# Antibody Fv variants against a Thermoprotei glutaredoxin domain-containing protein

The target is a glutaredoxin domain-containing protein from a Thermoprotei archaeon.

Target sequence (residues cited without a prefix): MVKNPEVYLFVEKNNNECLKAEELLRSLNIPFILIDVDKNGVRGWMLKDFGTMEVPLLATQNAVVIGLKNIENFVKNNIIKPL

Starting Fv (heavy chain H: and light chain L:, each numbered sequentially): VH: EVQLLESGGGLVQPGGSLRLSCAASGFTFSDYYMSWVRQAPGKGLEWVSSIIALFDITYYADSVKGRFTISRDNSKNTLYLQMNSLRAEDTAVYYCARRGQGYSPSGYAFDVWGQGTTVTVSS VL: QAVLTQPASLSASPGASASLTCTLRSGRSVGDLSIYWYQQKPGSPPQYLLRYKSDSDKQQGSGVPSRFSGSKDASANAGILLISGLQSEDEADYYCMILVPYSDVFGGGTKLTVL

This is the structural model for those sequences.
């Protein structure tokens, strides 16, 4: 069976832009894994691997997209289909 | 009480254009995702296009991409489908449908349908 | 691209059961998907029947009789609509649907005849 591509959305609680990014992906039927950045040292991990701790952050195999507006533009212009 | 009413269908020549309207009532239109679904004579259902209320994002079936444009006017509670470069294969009854919300038990079902408007593309 | 295949027609007797299949082709597993079912009677728009993802994640549409139920056949990669205790009013076209990124996909439909 073909696996879904791994799409990660990095979020923090009580953040309106993170909630909107989550709804955007769900409304387009895009499967994703939600990552709480305030757990398990994730912010440190993000700074090391992405150069930022800012949320919301969308990560795919081919892109790291920072901020709600950029995520909106990314999903409009780049198809995120499962494999 | 929840109602969708399509209009604007008709007979049009290949290459022509037509604009469909869907008047909505009985619910808060701006809160819902809206879609067009069509059915060619004697054929099955085919999803055409959807519009996401929160982000003004649209997406389309490959068969209509570049030719059709979905839009909405929240002040008029109306959904539109602008159809350009029409082809014979676009001949169908066009339904306006309300898409359920993902957090509801029904998920993303098309839970309200209009009666449809007929588009005929014929020379 | 995802394709849902349904048999074009099916006949069954009043009081019997009908099992309508909806097979997903394109390499994706139905196991992780909600499968939506619609009924369409001649001259009318479709009506939502039910959604099935699993026995713990399903929903019957408003006013839909309990003799309509959903399930899956993992070995066939298919969703199933079961109609038990068939009545003449169940004669209709039945469509399945799944949701994939940027697209809603319907099956071709099954015409159910109750004889």
């Amino acid at each position: 069976m073909v696996k879904n591509p791994e799409v990660y959305l990095f979020v923090e609680k009580n953040n309106n832009e993170c909630l909107k990014a989550e709804e955007l992906l769900r409304s387009l039927n895009i499967p994703f894994i939600l990552i709480d950045v305030d757990k398990n040292g994730v912010r440190g991990w993000m700074l090391k691997d992405f150069g930022t701790m800012e949320v919301p952050l969308l990560a795919t195999q081919n892109a790291v997209v920072i901020g709600l507006k950029n995520i909106e533009n990314f999903v409009k212009n780049n198809i995120i289909k499962p494999l | 009480e929840v109602q969708l009413l399509e209009s604007g269908g008709g007979l049009v020549q290949p290459g022509g254009s037509l604009r469909l309207s869907c008047a909505a009532s009985g619910f808060t239109f701006s809160d819902y995702y809206m879609s067009w679904v069509r059915q060619a004579p004697g054929k099955g259902l085919e999803w055409v296009s959807s519009i996401i209320a929160l982000f003004d994002i649209t997406y389309y079936a490959d068969s209509v991409k570049g030719r059709f444009t979905i839009s909405r006017d929240n002040s008029k509670n109306t959904l539109y489908l602008q159809m350009n470069s029409l082809r014979a294969e676009d001949t169908a009854v066009y339904y306006c449908a309300r898409r359920g919300q993902g957090y509801s038990p029904s998920g993303y079902a098309f839970d309200v349908w209009g009666q449809g408007t007929t588009v005929t593309v014929s020379s | 691209q995802a394709v849902l295949t349904q048999p074009a027609s099916l006949s069954a007797s009043p009081g019997a059961s009908a099992s309508l299949t909806c097979t997903l082709r394109s390499g994706r597993s139905v196991g992780d998907l909600s499968i939506y079912w619609y009924q369409q009677k001649p001259g009318s728009p479709p009506q939502y029947l039910l959604r099935y993802k699993s026995d713990s994640d399903k929903q019957q549409g408003s006013g839909v009789p309990s003799r309509f139920s959903g399930s899956k056949d993992a070995s066939a990669n298919a969703g199933i609509l079961l109609i038990s205790g068939l009545q003449s009013e169940d004669e209709a076209d039945y469509y399945c649907m799944i949701l994939v990124p940027y697209s809603d996909v319907f099956g071709g439909g099954t015409k159910l005849t109750v004889l």

All structures and binding changes here are computed from modelled interfaces, not measured.

## Step 1: H:Y59->H

H:Y59 in CDR-H2 rests against target L28. In this binder, histidine is predicted to reduce binding, so the starting Fv remains the template. The variant cannot be placed reliably, but a smaller, more polar ring probably covers leucine less well.

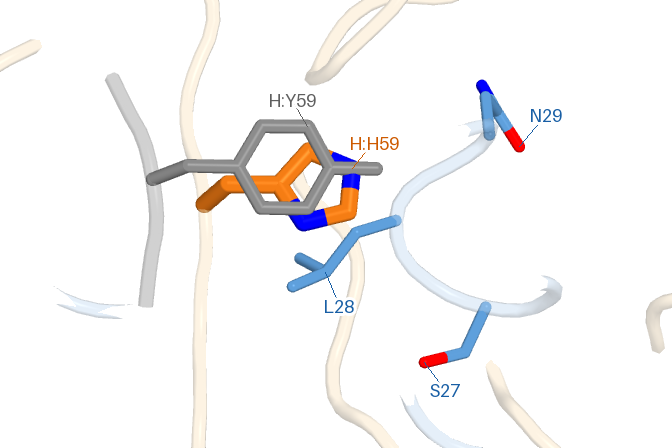
H:Y59->H near target S27, L28 and N29, with the old side chain gray, the new one orange and target residues blue. Each close-up shows one of several predicted models, with close polar atoms joined by dashes; some don't hold up in repeat predictions, and the text doesn't count them.

## Step 2: H:F55->L

H:F55 in CDR-H2 lies across the target's helical residues K20, L24 and E72. Of the template and the leucine variant, the better predicted binder is the template. No dependable structure emerges, though leucine may be too small to span this patch.

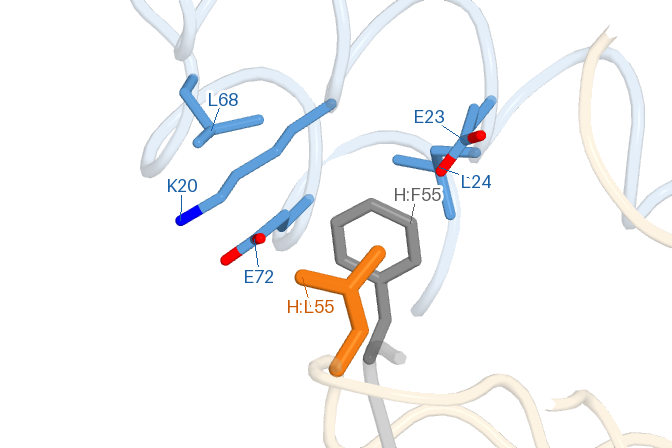
H:F55->L beside target K20, L24, L68 and E72.

## Step 3: L:R28->L

L:R28 in CDR-L1 only grazes target P82. It would seem that leucine leaves predicted affinity higher, and the variant becomes the template. L:L28 packs against the target's terminal L83, while L:Y102 loses its hydrogen bond to the N78 backbone. Pairing nonpolar side chains plausibly outweighs that loss.

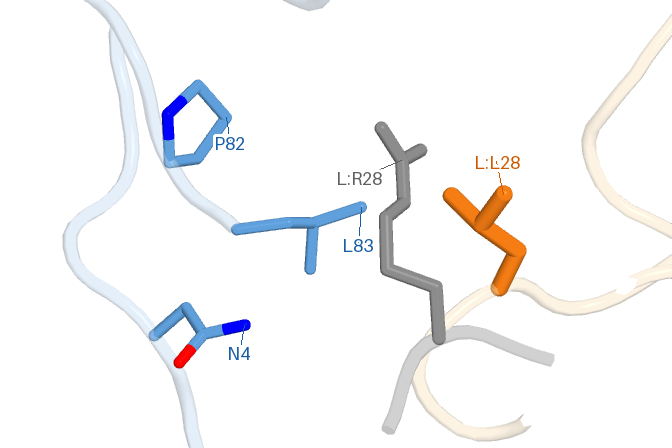
L:R28->L near target P82 and L83.

## Step 4: L:P101->Q

L:P101 in CDR-L3 sits against target N29 and P82. Glutamine sharply reduces this binder's modelled binding and is dropped. Its contacts are uncertain. Proline restricts the backbone, so removing it may loosen the loop's binding shape.

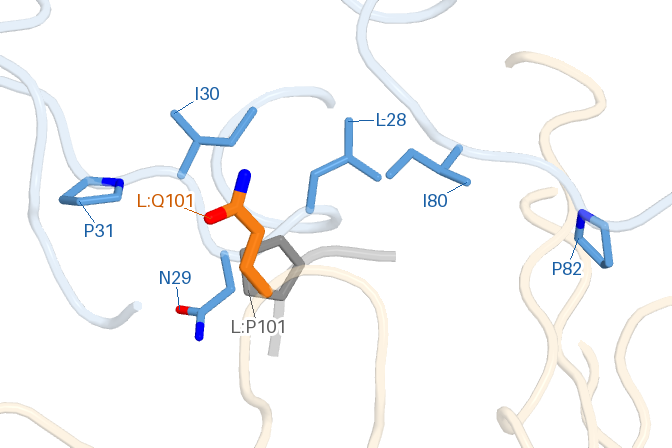
L:P101->Q among target N29, I30, P31 and P82.

## Step 5: H:Y108->G

H:Y108 in CDR-H3 hydrogen-bonds to target E23 and leans on R26 and S27. Between the template and the glycine variant, the prediction favors the template by far. The variant has no trustworthy pose. Glycine offers neither ring nor hydroxyl and adds flexibility, any of which could contribute.

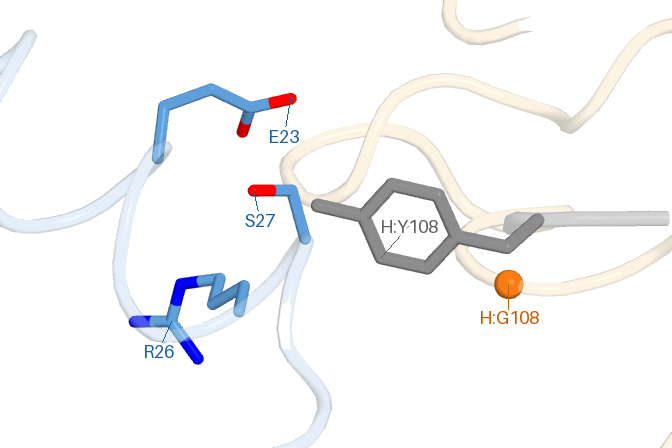
H:Y108->G beside target E23, R26 and S27.

## Step 6: L:L99->R

L:L99 in CDR-L3 contacts target N29. Arginine appears to leave computed affinity about where it was, and the template is unchanged.

L:R99 hydrogen-bonds to the R26 and S27 backbones, packs against N29 and bonds to it through its own backbone. H:I52 also gains contact with target L28. However, H:R99 and L:V100 lose their bonds to N29, and H:F55 loses contact with E23. The gains and losses probably cancel.

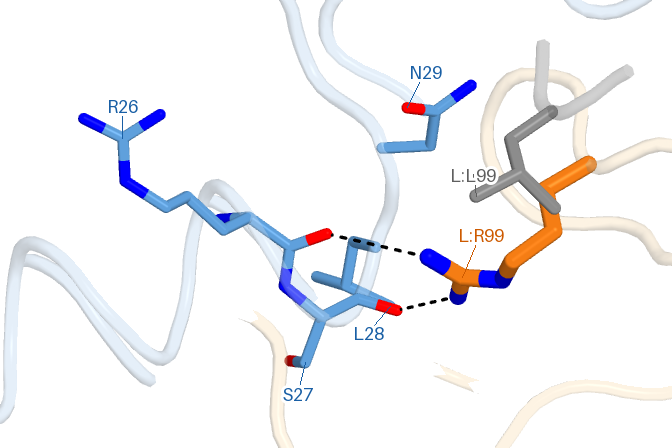
L:L99->R along target R26, S27, L28 and N29.

## Step 7: H:Y33->T

H:Y33 in CDR-H1 hydrogen-bonds to target E23 and packs against E23 and S27. In this binder, threonine boosts predicted binding and is carried forward.

H:T33 merely brushes S27. H:F55 trades contact with E23 for L68, and H:Y108 no longer packs against S27. Threonine's own contacts do not explain the gain, but removing a bulky ring may let H:F55 settle onto a more hydrophobic surface.

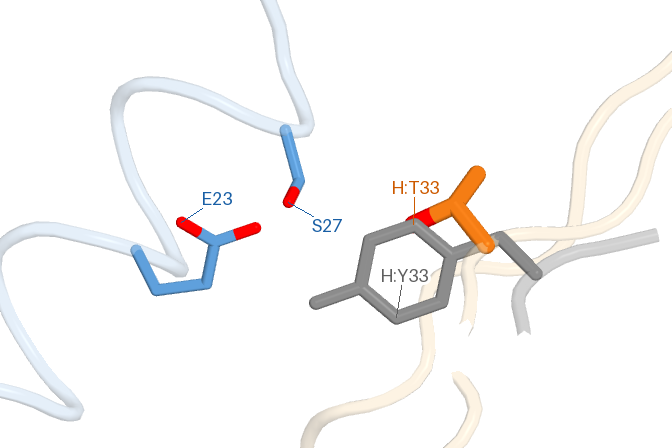
H:Y33->T next to target E23 and S27.

## Step 8: H:F55->L

In the current template, H:F55 rests on target L68 and E72. Of the template and the leucine variant, the template is again expected to bind better. H:L55 touches L24 and E72 but misses L68, which suggests that the broader aromatic ring fills this site better.

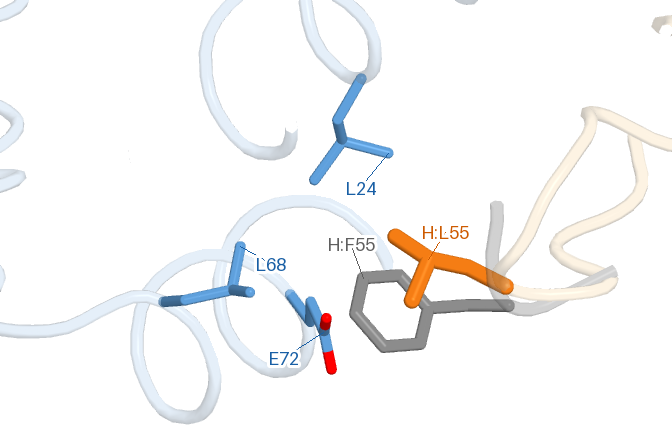
H:F55->L among target L24, L68 and E72.

## Step 9: L:P101->W

L:P101 now lies against target I30. It would seem that tryptophan leaves predicted affinity far lower, so proline stays. The model finds no convincing placement. As with glutamine, the lost backbone constraint is a likely cause, perhaps compounded by bulk.

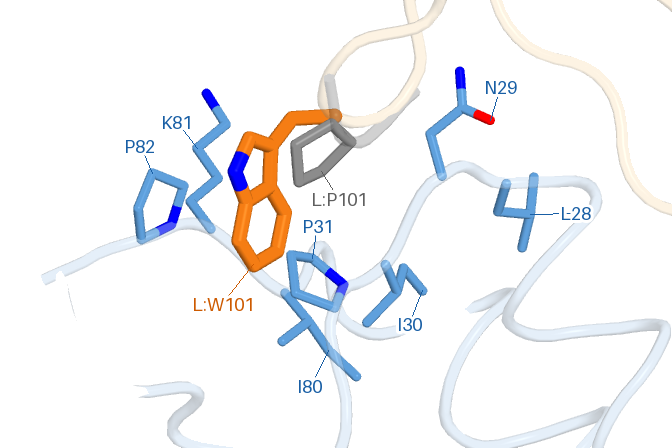
L:P101->W near target I30, P31, I80 and P82.

## Step 10: L:D104->I

L:D104 in CDR-L3 hydrogen-bonds to target N29. Isoleucine reduces computed binding and is not kept. It scarcely reaches N29, and H:I57 loses contact with target L28. A hydrocarbon side chain cannot accept a hydrogen bond, which probably accounts for the decline.

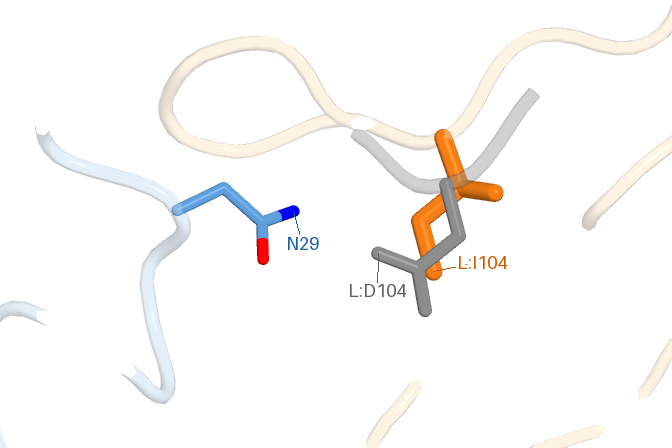
L:D104->I beside target N29.

## Step 11: L:D104->H

The same aspartate, bonded to target N29, is replaced by histidine. Of the two designs, the better modelled binder is the template. Histidine makes only marginal contact with N29, H:I57 loses target L28, and H:Y59 loses a hydrogen bond to the S27 backbone. Polarity alone seems insufficient, and the site may need aspartate's compact carboxylate.

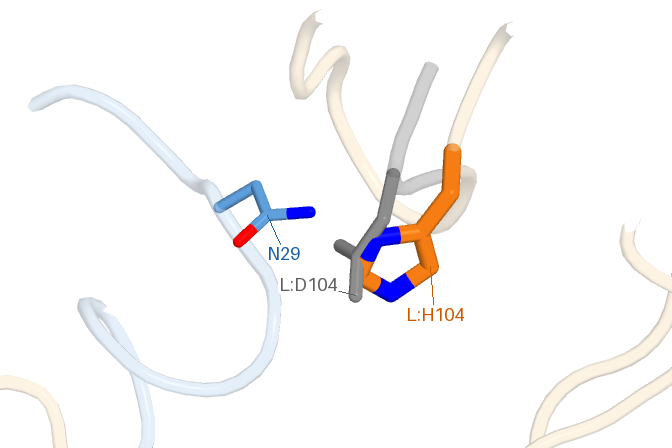
L:D104->H beside target N29.

## Step 12: L:Y102->R

L:Y102 in CDR-L3 packs among target L28, I30 and I79. It pairs backbone to backbone with that leucine and hydrogen-bonds to the V75 backbone. Arginine appears to leave predicted affinity lower, so tyrosine stays. L:R102 keeps the hydrogen bonds but loses the packing, suggesting that a charged, flexible chain is a poor substitute for a ring among these nonpolar residues.

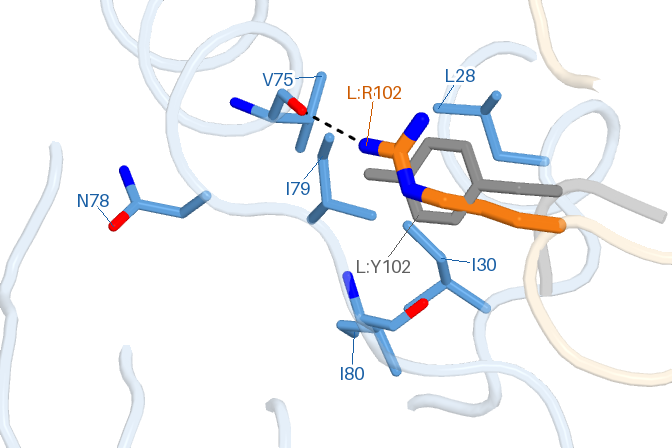
L:Y102->R among target L28, I30, V75 and I79.

## Step 13: L:P101->V

Valine replaces L:P101, which contacts target I30. In this binder, the replacement is predicted to reduce binding greatly, and the template stands. The bound arrangement is again unresolved. Valine is nonpolar and close to proline in size, which strengthens the inference that backbone geometry matters here.

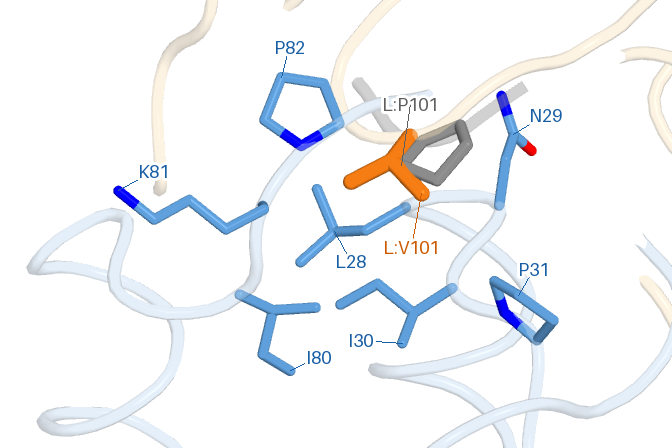
L:P101->V near target I30, P31, I80 and P82.

## Step 14: L:V100->Q

L:V100 in CDR-L3 hydrogen-bonds to target N29 through its backbone. Between the template and the glutamine variant, the stronger predicted binder is the template. The backbone bond survives, while H:I57 loses contact with target L28. The local contacts do not explain the decline.

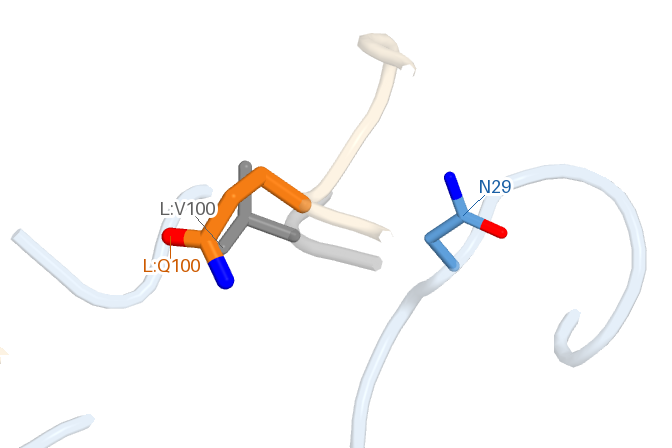
L:V100->Q next to target N29.

## Step 15: H:L54->E

H:L54 in CDR-H2 lies against target K20 and L24. It would seem that glutamate leaves modelled affinity higher, and this variant becomes the template. H:E54 only skims K20, while H:I57 picks up contact with L24. Attraction between the carboxylate and the lysine may help even without close contact, and L24 keeps a nonpolar partner.

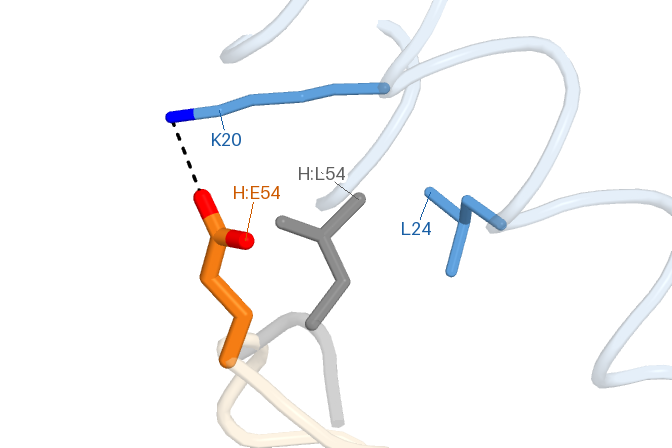
H:L54->E beside target K20 and L24.

## Step 16: L:Y102->F

L:Y102 now packs against target L28, I30 and N78. It keeps its backbone pairing and hydrogen-bonds to the backbones of V75, N77 and I79. Phenylalanine reduces predicted binding and is set aside. It retains the pairing and packs against target L28, I30 and I80, but the other hydrogen bonds vanish. The missing hydroxyl is the likely cause.

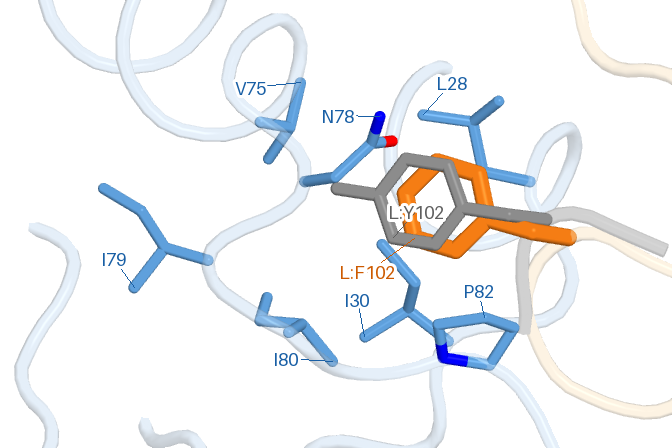
L:Y102->F among target L28, I30, V75, N78, I79 and I80.

## Step 17: L:Y102->L

Leucine replaces the same tyrosine, which bridges target L28 and I30 to the V75–I79 stretch. Of the two designs, the template is predicted to bind far better. No reliable pose is available. Arginine preserves hydrogen bonding and phenylalanine the ring, whereas leucine's side chain supplies neither, which may explain its larger penalty.

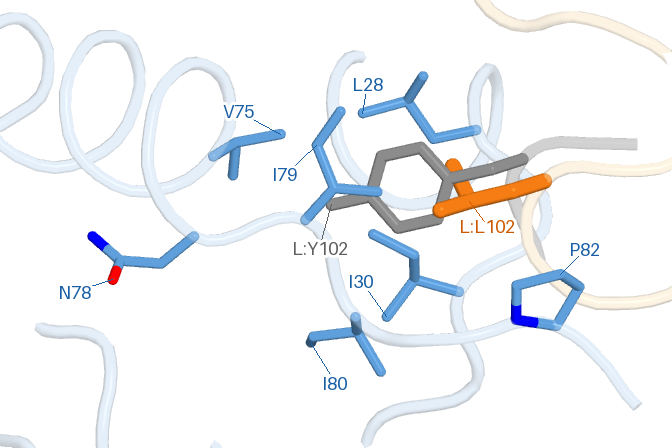
L:Y102->L among target L28, I30, V75, N78 and I79.

## Final design: H:Y33->T/H:L54->E/L:R28->L

The best design in the series carries H:Y33->T/H:L54->E/L:R28->L. It is predicted to bind far better than the starting Fv, and its interface is modelled with moderate confidence.

Final sequence: VH: EVQLLESGGGLVQPGGSLRLSCAASGFTFSDYTMSWVRQAPGKGLEWVSSIIAEFDITYYADSVKGRFTISRDNSKNTLYLQMNSLRAEDTAVYYCARRGQGYSPSGYAFDVWGQGTTVTVSS VL: QAVLTQPASLSASPGASASLTCTLRSGLSVGDLSIYWYQQKPGSPPQYLLRYKSDSDKQQGSGVPSRFSGSKDASANAGILLISGLQSEDEADYYCMILVPYSDVFGGGTKLTVL

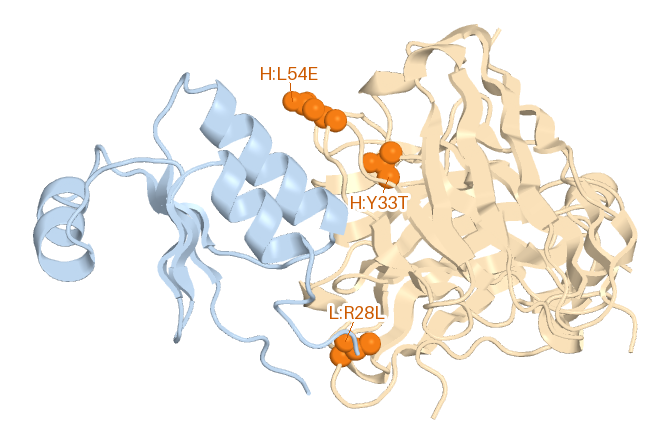
The whole final complex, with the target pale blue, the binder pale orange and the side chains of H:Y33->T/H:L54->E/L:R28->L as orange spheres.

## What this target wants from a binder

The predictions favor a CDR-L3 that fits around target L28, N29 and I30. It needs proline at L:101, probably for shape, tyrosine at L:102 for both ring and hydroxyl, and aspartate at L:104 to bond with N29. Valine is preferred to glutamine at L:100, and arginine at L:99 brings no net gain.

Along the target's helices, they favor aromatic side chains at H:F55, H:Y59 and H:Y108. H:I52 and H:I57 add packing and H:R99 adds hydrogen bonds, although no replacement tests them. Around these contacts, they prefer a small threonine at H:33, glutamate at H:54 near target K20, and leucine at L:28 against target L83.

The replacements most worth avoiding, by predicted cost, are those that remove L:P101, strip H:Y108 to glycine or shrink L:Y102 to leucine.